User: The target is a UPF0033 domain-containing protein from the TACK group: MRRNTRFIDLRGQKSPFALIRIAKEVKKAKPDEILEFLVDDPETVDEVSPWSERTGNKIISMKKEDSSWIIRIRRRS

The starting design is a minibinder: RSEFESVAALMAKMAKLLGLSLDPVEEFSKYSSSESKDLIRRLQDYLISALADLGIDSEEELENVDEETAAEMREVYNELVELIKEYNQ

Computed backbone of the complex, before any changes:
Amino acid sequence: MRRNTRFIDLRGQKSPFALIRIAKEVKKAKPDEILEFLVDDPETVDEVSPWSERTGNKIISMKKEDSSWIIRIRRRS
Amino acid sequence: RSEFESVAALMAKMAKLLGLSLDPVEEFSKYSSSESKDLIRRLQDYLISALADLGIDSEEELENVDEETAAEMREVYNELVELIKEYNQ
């Protein structure tokens, strides 16, 4: 059995472009699809939670590893 | 004088610069309320969605527009960021 989780590496991208890329990829995803983003911009990390709440997408997990964050987001239904 | 009018004007300016067919007043009328504490974030989300639709999702894509348009887009974004910082304080 395979997980259909897409991984998008956004290290080196700053706000707002990292969040714009997240929004673009989530829009392209299927309903309820889970995407994984690797982010190293602290401003983007602060922005993604409020963005997800207002757009109806759900943050499944957010883990910090060294200077990066691994953020898993489920596209709304 | 409201923060909503300032952000809506910036959003309309950005839409015109990008050639978008959008009406920020109509889009935000269902989100505007007297209790909206994060109206600026709602308008930011709208801008982010519009830029994603246009594929302007990196600094490289911004460099592919003419210099005058890029300067105006940066100015609009910087003003939104400043408003968001005031909201977070």
């Amino acid at each position: 059995m395979r997980r259909n989780t897409r991984f998008i590496d956004l290290r080196g991208q700053k706000s707002p472009f990292a969040l714009i890329r997240i929004a673009k990829e989530v829009k392209k995803a299927k309903p309820d699809e889970i995407l994984e983003f690797l982010v190293d911009d602290p401003e983007t990390v602060d922005e993604v939670s409020p963005w997800s709440e207002r757009t109806g997408n759900k943050i499944i997990s957010m883990k910090k590893e060294d200077s990066s964050w691994i953020i898993r987001i489920r596209r709304r239904s | 004088r409201s923060e909503f009018e300032s952000v809506a004007a910036l959003m309309a300016k950005m839409a015109k610069l990008l050639g978008l067919s959008l009406d920020p007043v109509e889009e935000f009328s269902k989100y505007s309320s007297s209790e909206s504490k994060d109206l600026i974030r709602r308008l930011q989300d709208y801008l982010i969605s519009a830029l994603a639709d246009l594929g302007i999702d990196s600094e490289e894509e911004l460099e592919n527009v003419d210099e005058e348009t890029a300067a105006e887009m940066r100015e609009v974004y910087n003003e939104l960021v400043e408003l968001i910082k005031e909201y977070n304080q």

Where do they meet?

Reply: The site is mostly helical. Target P16, F17, L19, I20, A23 and W51 offer nonpolar surface, alongside basic R21, K24, K27 and R54 and acidic E43, D46 and E47. The binder approaches mainly with helix 3 and the following loop. Every structure and outcome here is computed, with no laboratory measurement behind any verdict.

User: The first round changes the binder with D38E, R41P and D57S. What happens?

Reply: D38 grazes target R54, R41 lies against target P50 and R54, and D57 contacts target I20, R21 and K24, forming a salt bridge with K24. The combination is predicted to be damaging, and no reliable binding arrangement emerges. Proline may disrupt helix 3, though no swap is tested alone.

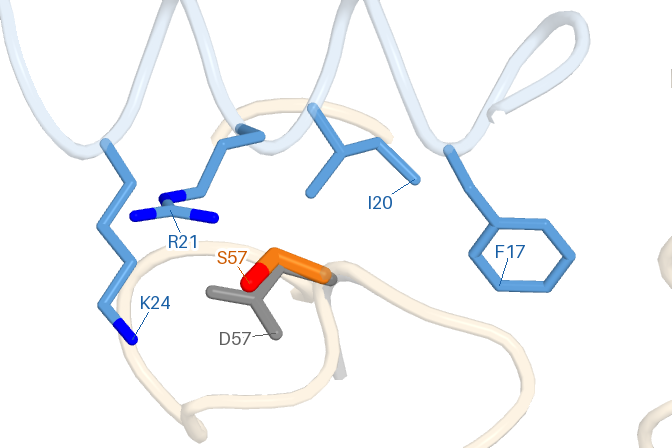
D57S near target F17, I20, R21 and K24, with the old side chain gray, the new one orange and target residues blue. Each close-up shows one of several predicted models, with close polar atoms joined by dashes; only those that persist from model to model count as bonds in the text.

User: What about D57T with E59P?

Reply: D57 has that salt bridge, and E59, in helix 4, rests against target F17. This pair is predicted to be strongly advantageous and joins the parent sequence, the running best that each round builds on and is compared with. T57 keeps the same neighbors without the bridge, and P59 still meets F17, although binder Y77 loses contact with target P16. Shedding two charges beside nonpolar surface probably helps, and proline can suit the start of a helix.

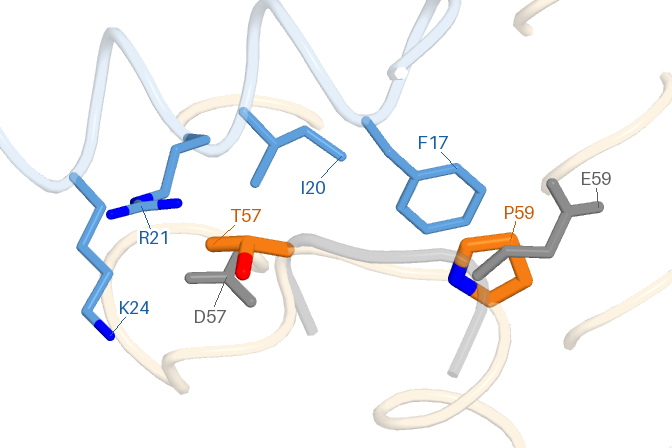
D57T and E59P with target F17, I20, R21 and K24.

User: And S2A with R41G?

Reply: S2, in helix 1, brushes target E43, while R41 sits near the like charge of target R54. The swaps are predicted to be tolerated, with no real change, so the parent stays. A2 skims target D46 and E47, G41 skims R54, and binder E3 gains contact with target P50 and a salt bridge to R54. The arginine at 41 seems dispensable.

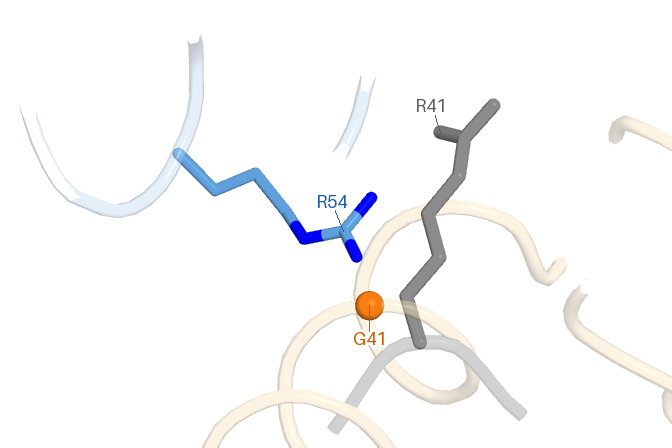
R41G beside target R54.

User: How do A52V and G55D fare?

Reply: A52 nestles against target A23 and K24, and loop residue G55 just reaches K24. The prediction is that they are severely damaging. V52 keeps its neighbors and D55 forms a salt bridge with K24, but the binder shifts and its S49 loses its hydrogen bonds to target K27. Branched valine may crowd a close approach between helices.

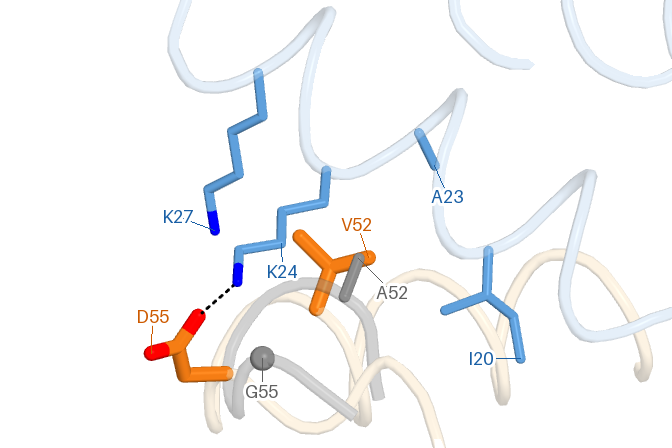
A52V and G55D with target I20, A23, K24 and K27.

User: What do S2T, L10I, D45F and A52N do?

Reply: S2 lightly touches target E43, and L10 target P16, F17 and I20. D45 pairs with target R54, and A52 adjoins target A23 and K24. Together they are predicted to be very damaging, leaving the binder's placement uncertain. Losing the salt bridge at 45 and enlarging 52 are both plausible causes.

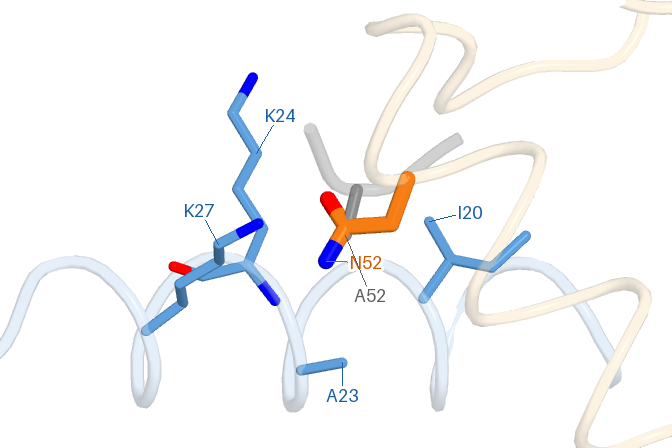
A52N among target I20, A23, K24 and K27.

User: Suppose the swaps are E5R, I48V and L51M.

Reply: E5 has no consistent target partner. On helix 3, I48 covers target L19 and I20, and L51 also meets I20. A heavily damaging effect is predicted, with no dependable complex. Shortening 48 could loosen the nonpolar contact, but this round cannot separate the swaps.

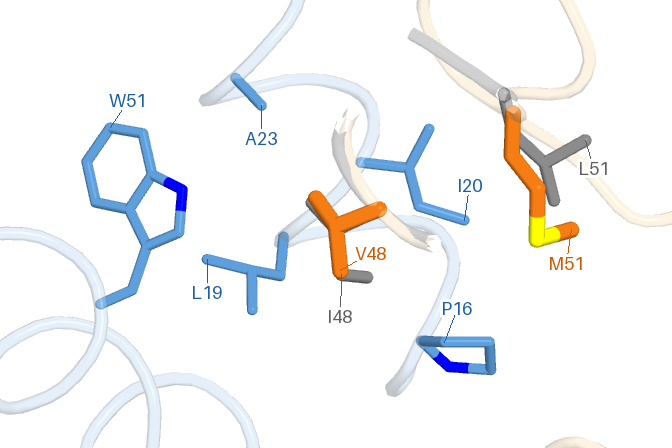
I48V and L51M with target P16, L19, I20, A23 and W51.

User: What comes of A9I, K13L and S29A?

Reply: None of these residues, A9 and K13 in helix 1 or S29 in helix 2, steadily contacts the target. The set is predicted to be advantageous and enters the parent sequence. I9 now meets target P16, L13 meets target F17, and binder L10 settles against F17 and I20. Binder A52 also reaches target K27, while S49 loses its backbone hydrogen bond there. A29 stays out of contact, so the likeliest explanation is a nonpolar face on helix 1 that buries more of the target's patch.

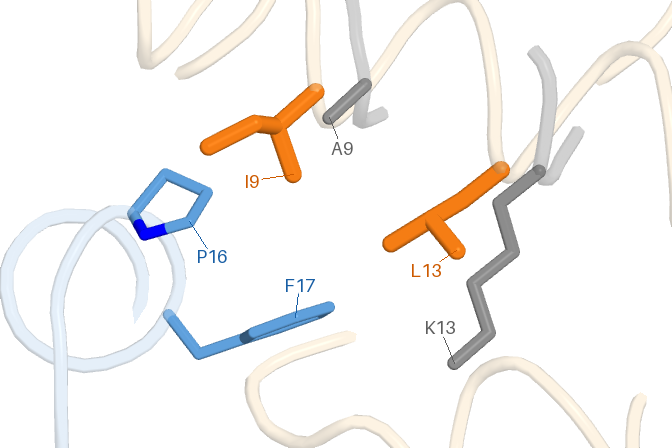
K13L and A9I with target P16 and F17.

User: Now E3M, I48V and I56V?

Reply: E3 grazes target P50, I48 lies over target L19 and I20, and loop residue I56 brushes I20. These are predicted to be damaging. M3 has no lasting contact, while both valines keep their predecessors' neighbors. The contacts explain little, though smaller side chains may fill the space around I20 less well.

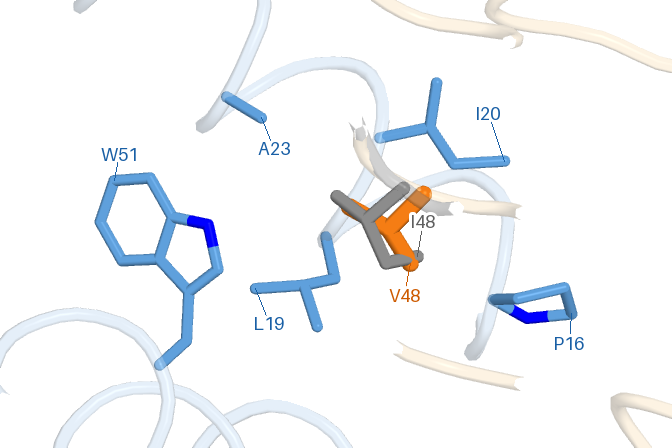
I48V near target P16, L19, I20, A23 and W51.

User: How about I9V, L10R, R42Y and L62M?

Reply: I9 contacts target P16, L10 spans target P16, F17 and I20, and L62, in helix 4, meets F17. R42 has no regular partner. The round is predicted to be badly damaging, and the binder finds no convincing position. Arginine at 10 is the main suspect, since it brings a charge into a nonpolar cluster.

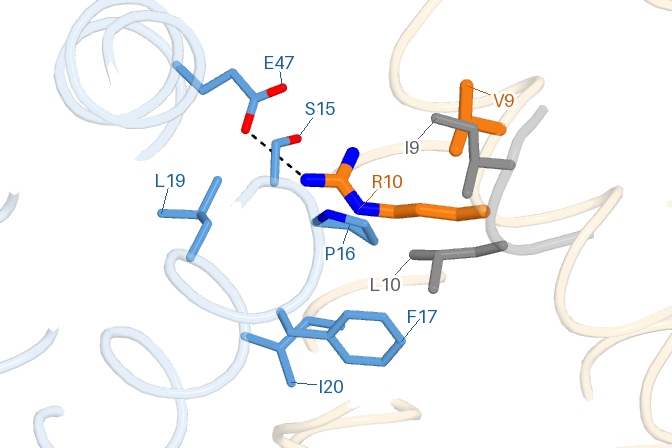
L10R and I9V with target S15, P16, F17, L19, I20 and E47.

User: What if L13S comes with L62R?

Reply: Both leucines lean on target F17. Replacing them is predicted to be damaging. S13 still touches F17, but R62 leaves the interface. Binder I9 reaches F17, and binder S6 trades its hydrogen bond with target E47 for contact with target P16. Small, polar serine probably covers the aromatic ring less well, though R62 may contribute.

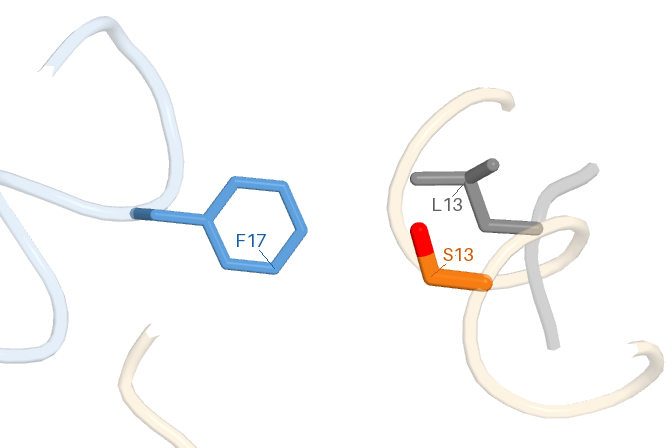
L13S beside target F17.

User: And E5Q, R42E, L51I and I56L?

Reply: E5 sits near the like charge of target E43, and R42 has no steady contact. L51 rests against target I20, which I56 skims. The predicted effect is strongly damaging. Q5 only brushes E43, E42 stays unengaged, and I51 and L56 keep similar contacts. Binder T57 loses I20 and A52 loses target K27, despite gains at binder S2 and S49. Altered branching may disturb the fit around I20, but the cause is unclear.

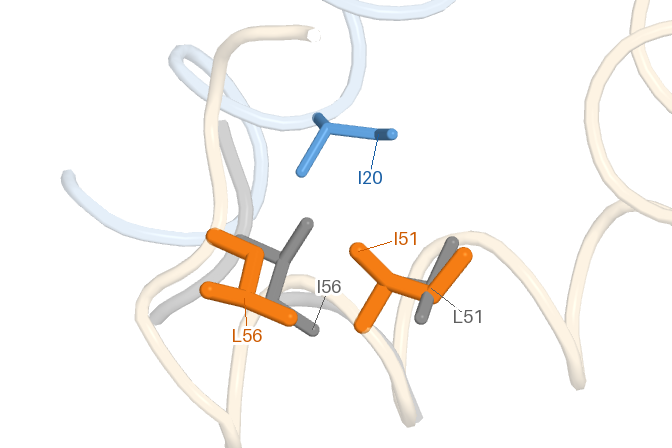
L51I and I56L beside target I20.

User: What happens with S6T, T57Y and P59W?

Reply: S6 hydrogen-bonds to target S15 and E47, T57 adjoins target I20, R21 and K24, and P59 meets target F17. This trio is predicted to be severely damaging, and no trustworthy arrangement results. Two large rings may not fit where compact residues sit, and threonine could upset the hydrogen bonds at 6.

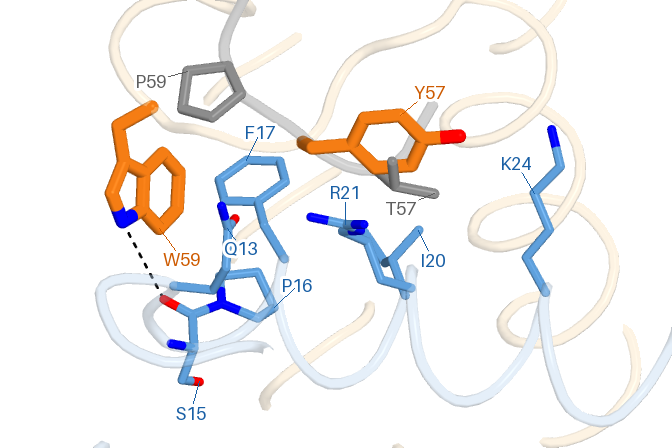
T57Y and P59W with target residues including F17, I20, R21 and K24.

User: Take R42E with G55K.

Reply: R42 has no stable partner, and G55 grazes target K24. Both together are predicted to be tolerated, an essentially neutral result that leaves the parent unchanged. E42 remains unengaged, K55 only skims K24, and binder L62 loses target F17. These positions appear peripheral, which points away from R42E as the cause of the earlier loss.

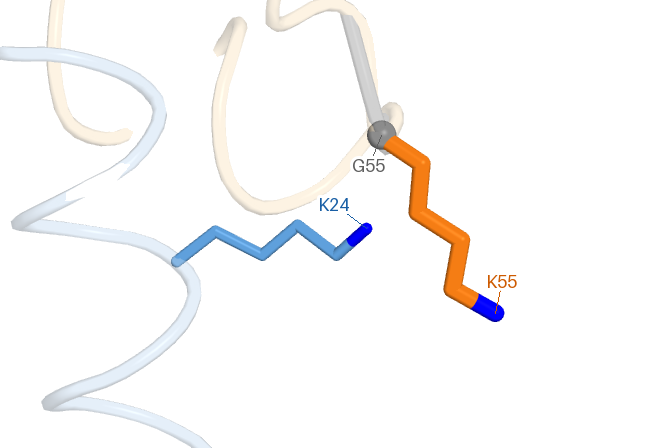
G55K beside target K24.

User: What about E5R, R41H, L51M and M73L?

Reply: E5 is near acidic target E43, R41 lies against target R54, and L51 against target I20. M73, in helix 5, has no steady target contact. The group is predicted to be advantageous and is carried into the parent sequence. R5 forms a salt bridge with E43, H41 and M51 keep their partners, and L73 stays uninvolved. Binder S2 settles against target E43 and E47, and E3 against E47, while L62 loosens from target F17.

Relieving like-charge pairs at 5 and 41 plausibly helps, though neither is isolated. E5R and L51M earlier accompanied I48V on a different parent, so their success here adds suspicion to that valine.

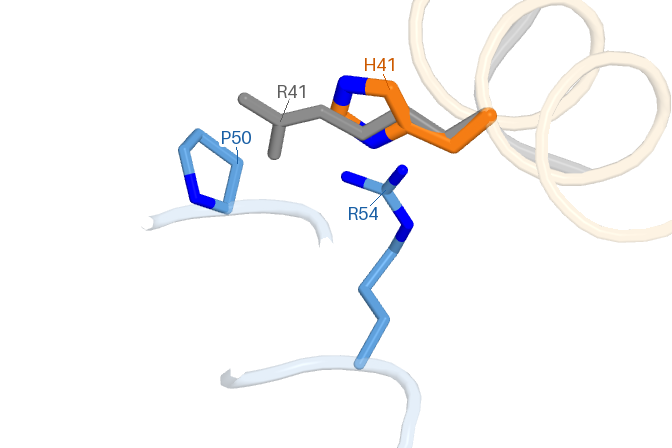
R41H with target P50 and R54.

User: How do E3R, L10P, S49D and I56H do?

Reply: E3 contacts target E47, L10 covers target P16, F17 and I20, S49 hydrogen-bonds to target K27, and I56 brushes F17 and I20. They are predicted to be very damaging. D49 gains a salt bridge with K27, but P10 loses I20, and R3 and H56 make only glancing contacts. Binder S2 and R5 also lose their hold on the acidic patch. Proline probably distorts helix 1.

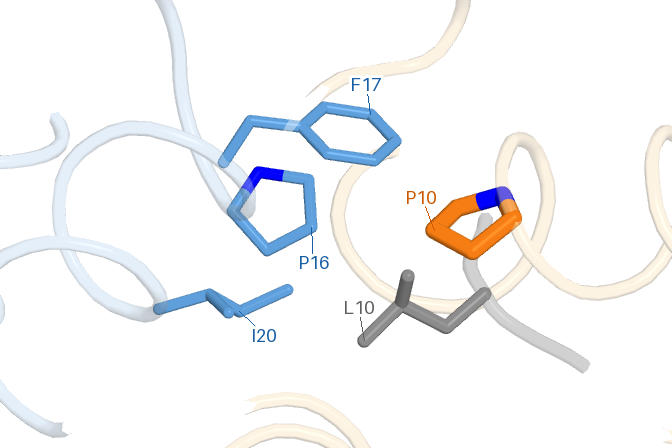
L10P with target P16, F17 and I20.

User: And E3M, L13E, Q44I and L62I?

Reply: E3 meets target E47, L13 rests on target F17, Q44 hydrogen-bonds to target R54, and L62 skims F17. Here the prediction is heavily damaging. M3 keeps E47 and I62 moves against F17, but E13 loses the ring, I44 cannot make the hydrogen bond, and binder T57 loses target K24. A charge at 13 and a nonpolar residue at 44 both seem mismatched to their partners.

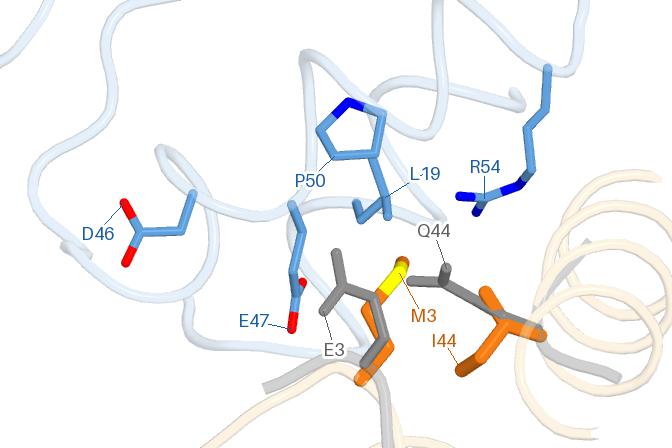
E3M and Q44I with target L19, D46, E47, P50 and R54.

User: What do H41A, D45N and I48E bring?

Reply: H41 and D45 flank target R54, with D45 forming a salt bridge, and I48 covers target L19 and I20. The swaps are predicted to be strongly damaging. A41 hardly reaches R54, N45 offers a hydrogen bond in place of the bridge, and binder Q44 loses its bond to R54. E48 bonds with target W51 and R54 but abandons I20. Those polar contacts probably cannot repay putting a charge on nonpolar surface.

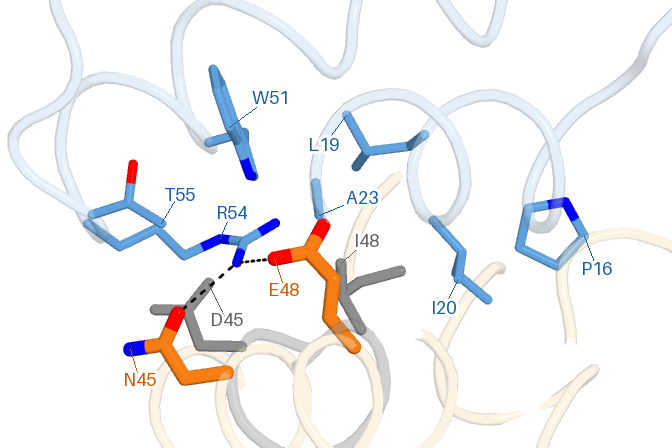
I48E and D45N with target residues including L19, I20, A23, W51 and R54.

User: What about L10F, D53A, I56A and P59D?

Reply: L10 spans target P16, F17 and I20, D53 pairs with target K27, I56 brushes F17 and I20, and P59 meets F17. This set is predicted to be severely damaging. F10 only grazes P16, and A53 loses the salt bridge, while A56 and D59 keep similar contacts. Binder I9 loses P16, and S49 its bond to K27. Phenylalanine may be too bulky for helix 1 to sit closely, and the hold on K27 weakens at the same time.

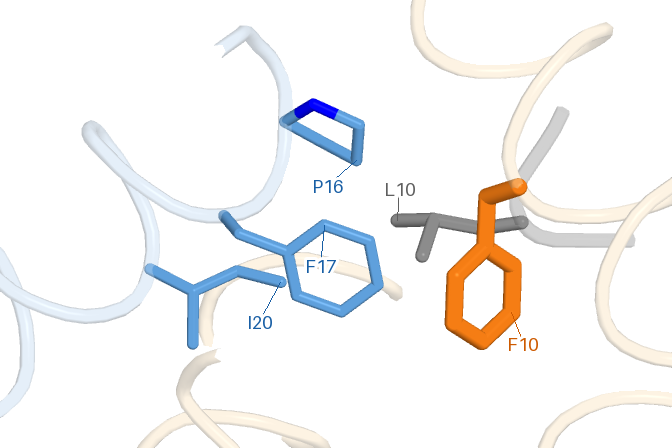
L10F with target P16, F17 and I20.

User: Which design is best overall?

Reply: It is the parent carrying E5R, A9I, K13L, S29A, R41H, L51M, D57T, E59P and M73L, predicted with a confident interface and as a large improvement over the start: RSEFRSVAILMALMAKLLGLSLDPVEEFAKYSSSESKDLIHRLQDYLISAMADLGITSPEELENVDEETAAELREVYNELVELIKEYNQ

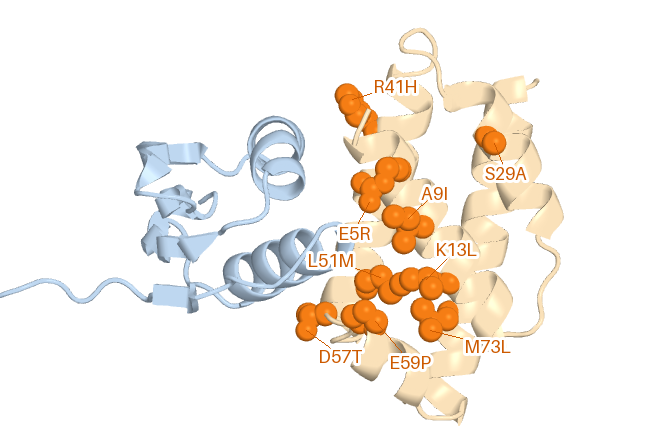
The final complex, with the target pale blue, the binder pale orange and side chains that differ from the start as orange spheres.

User: So what does this target want from a binder?

Reply: The predictions favor nonpolar cover over target P16, F17, L19 and I20, supplied by binder I9, L10 and L13 on helix 1, and by I48 and leucine or methionine at 51 on helix 3. They favor compact residues nearby: alanine at 52 against target A23 and K24, threonine at 57 and proline at 59.

Around that core, they favor matched polar partners. Binder R5 pairs with target E43, S2 and S6 bond to target E47, Q44 and D45 hold target R54, and S49 and D53 hold target K27. Binder positions 42 and 55 look more permissive, as does 41 apart from proline.

Since every round combines swaps, individual lessons remain inferences. The predictions disfavor charge at 10, 13 or 48, shortening 48, proline within helices 1 and 3, and added bulk at 10 or 52 or large rings at 57 and 59. They also disfavor gaining a salt bridge at the expense of the nonpolar fit.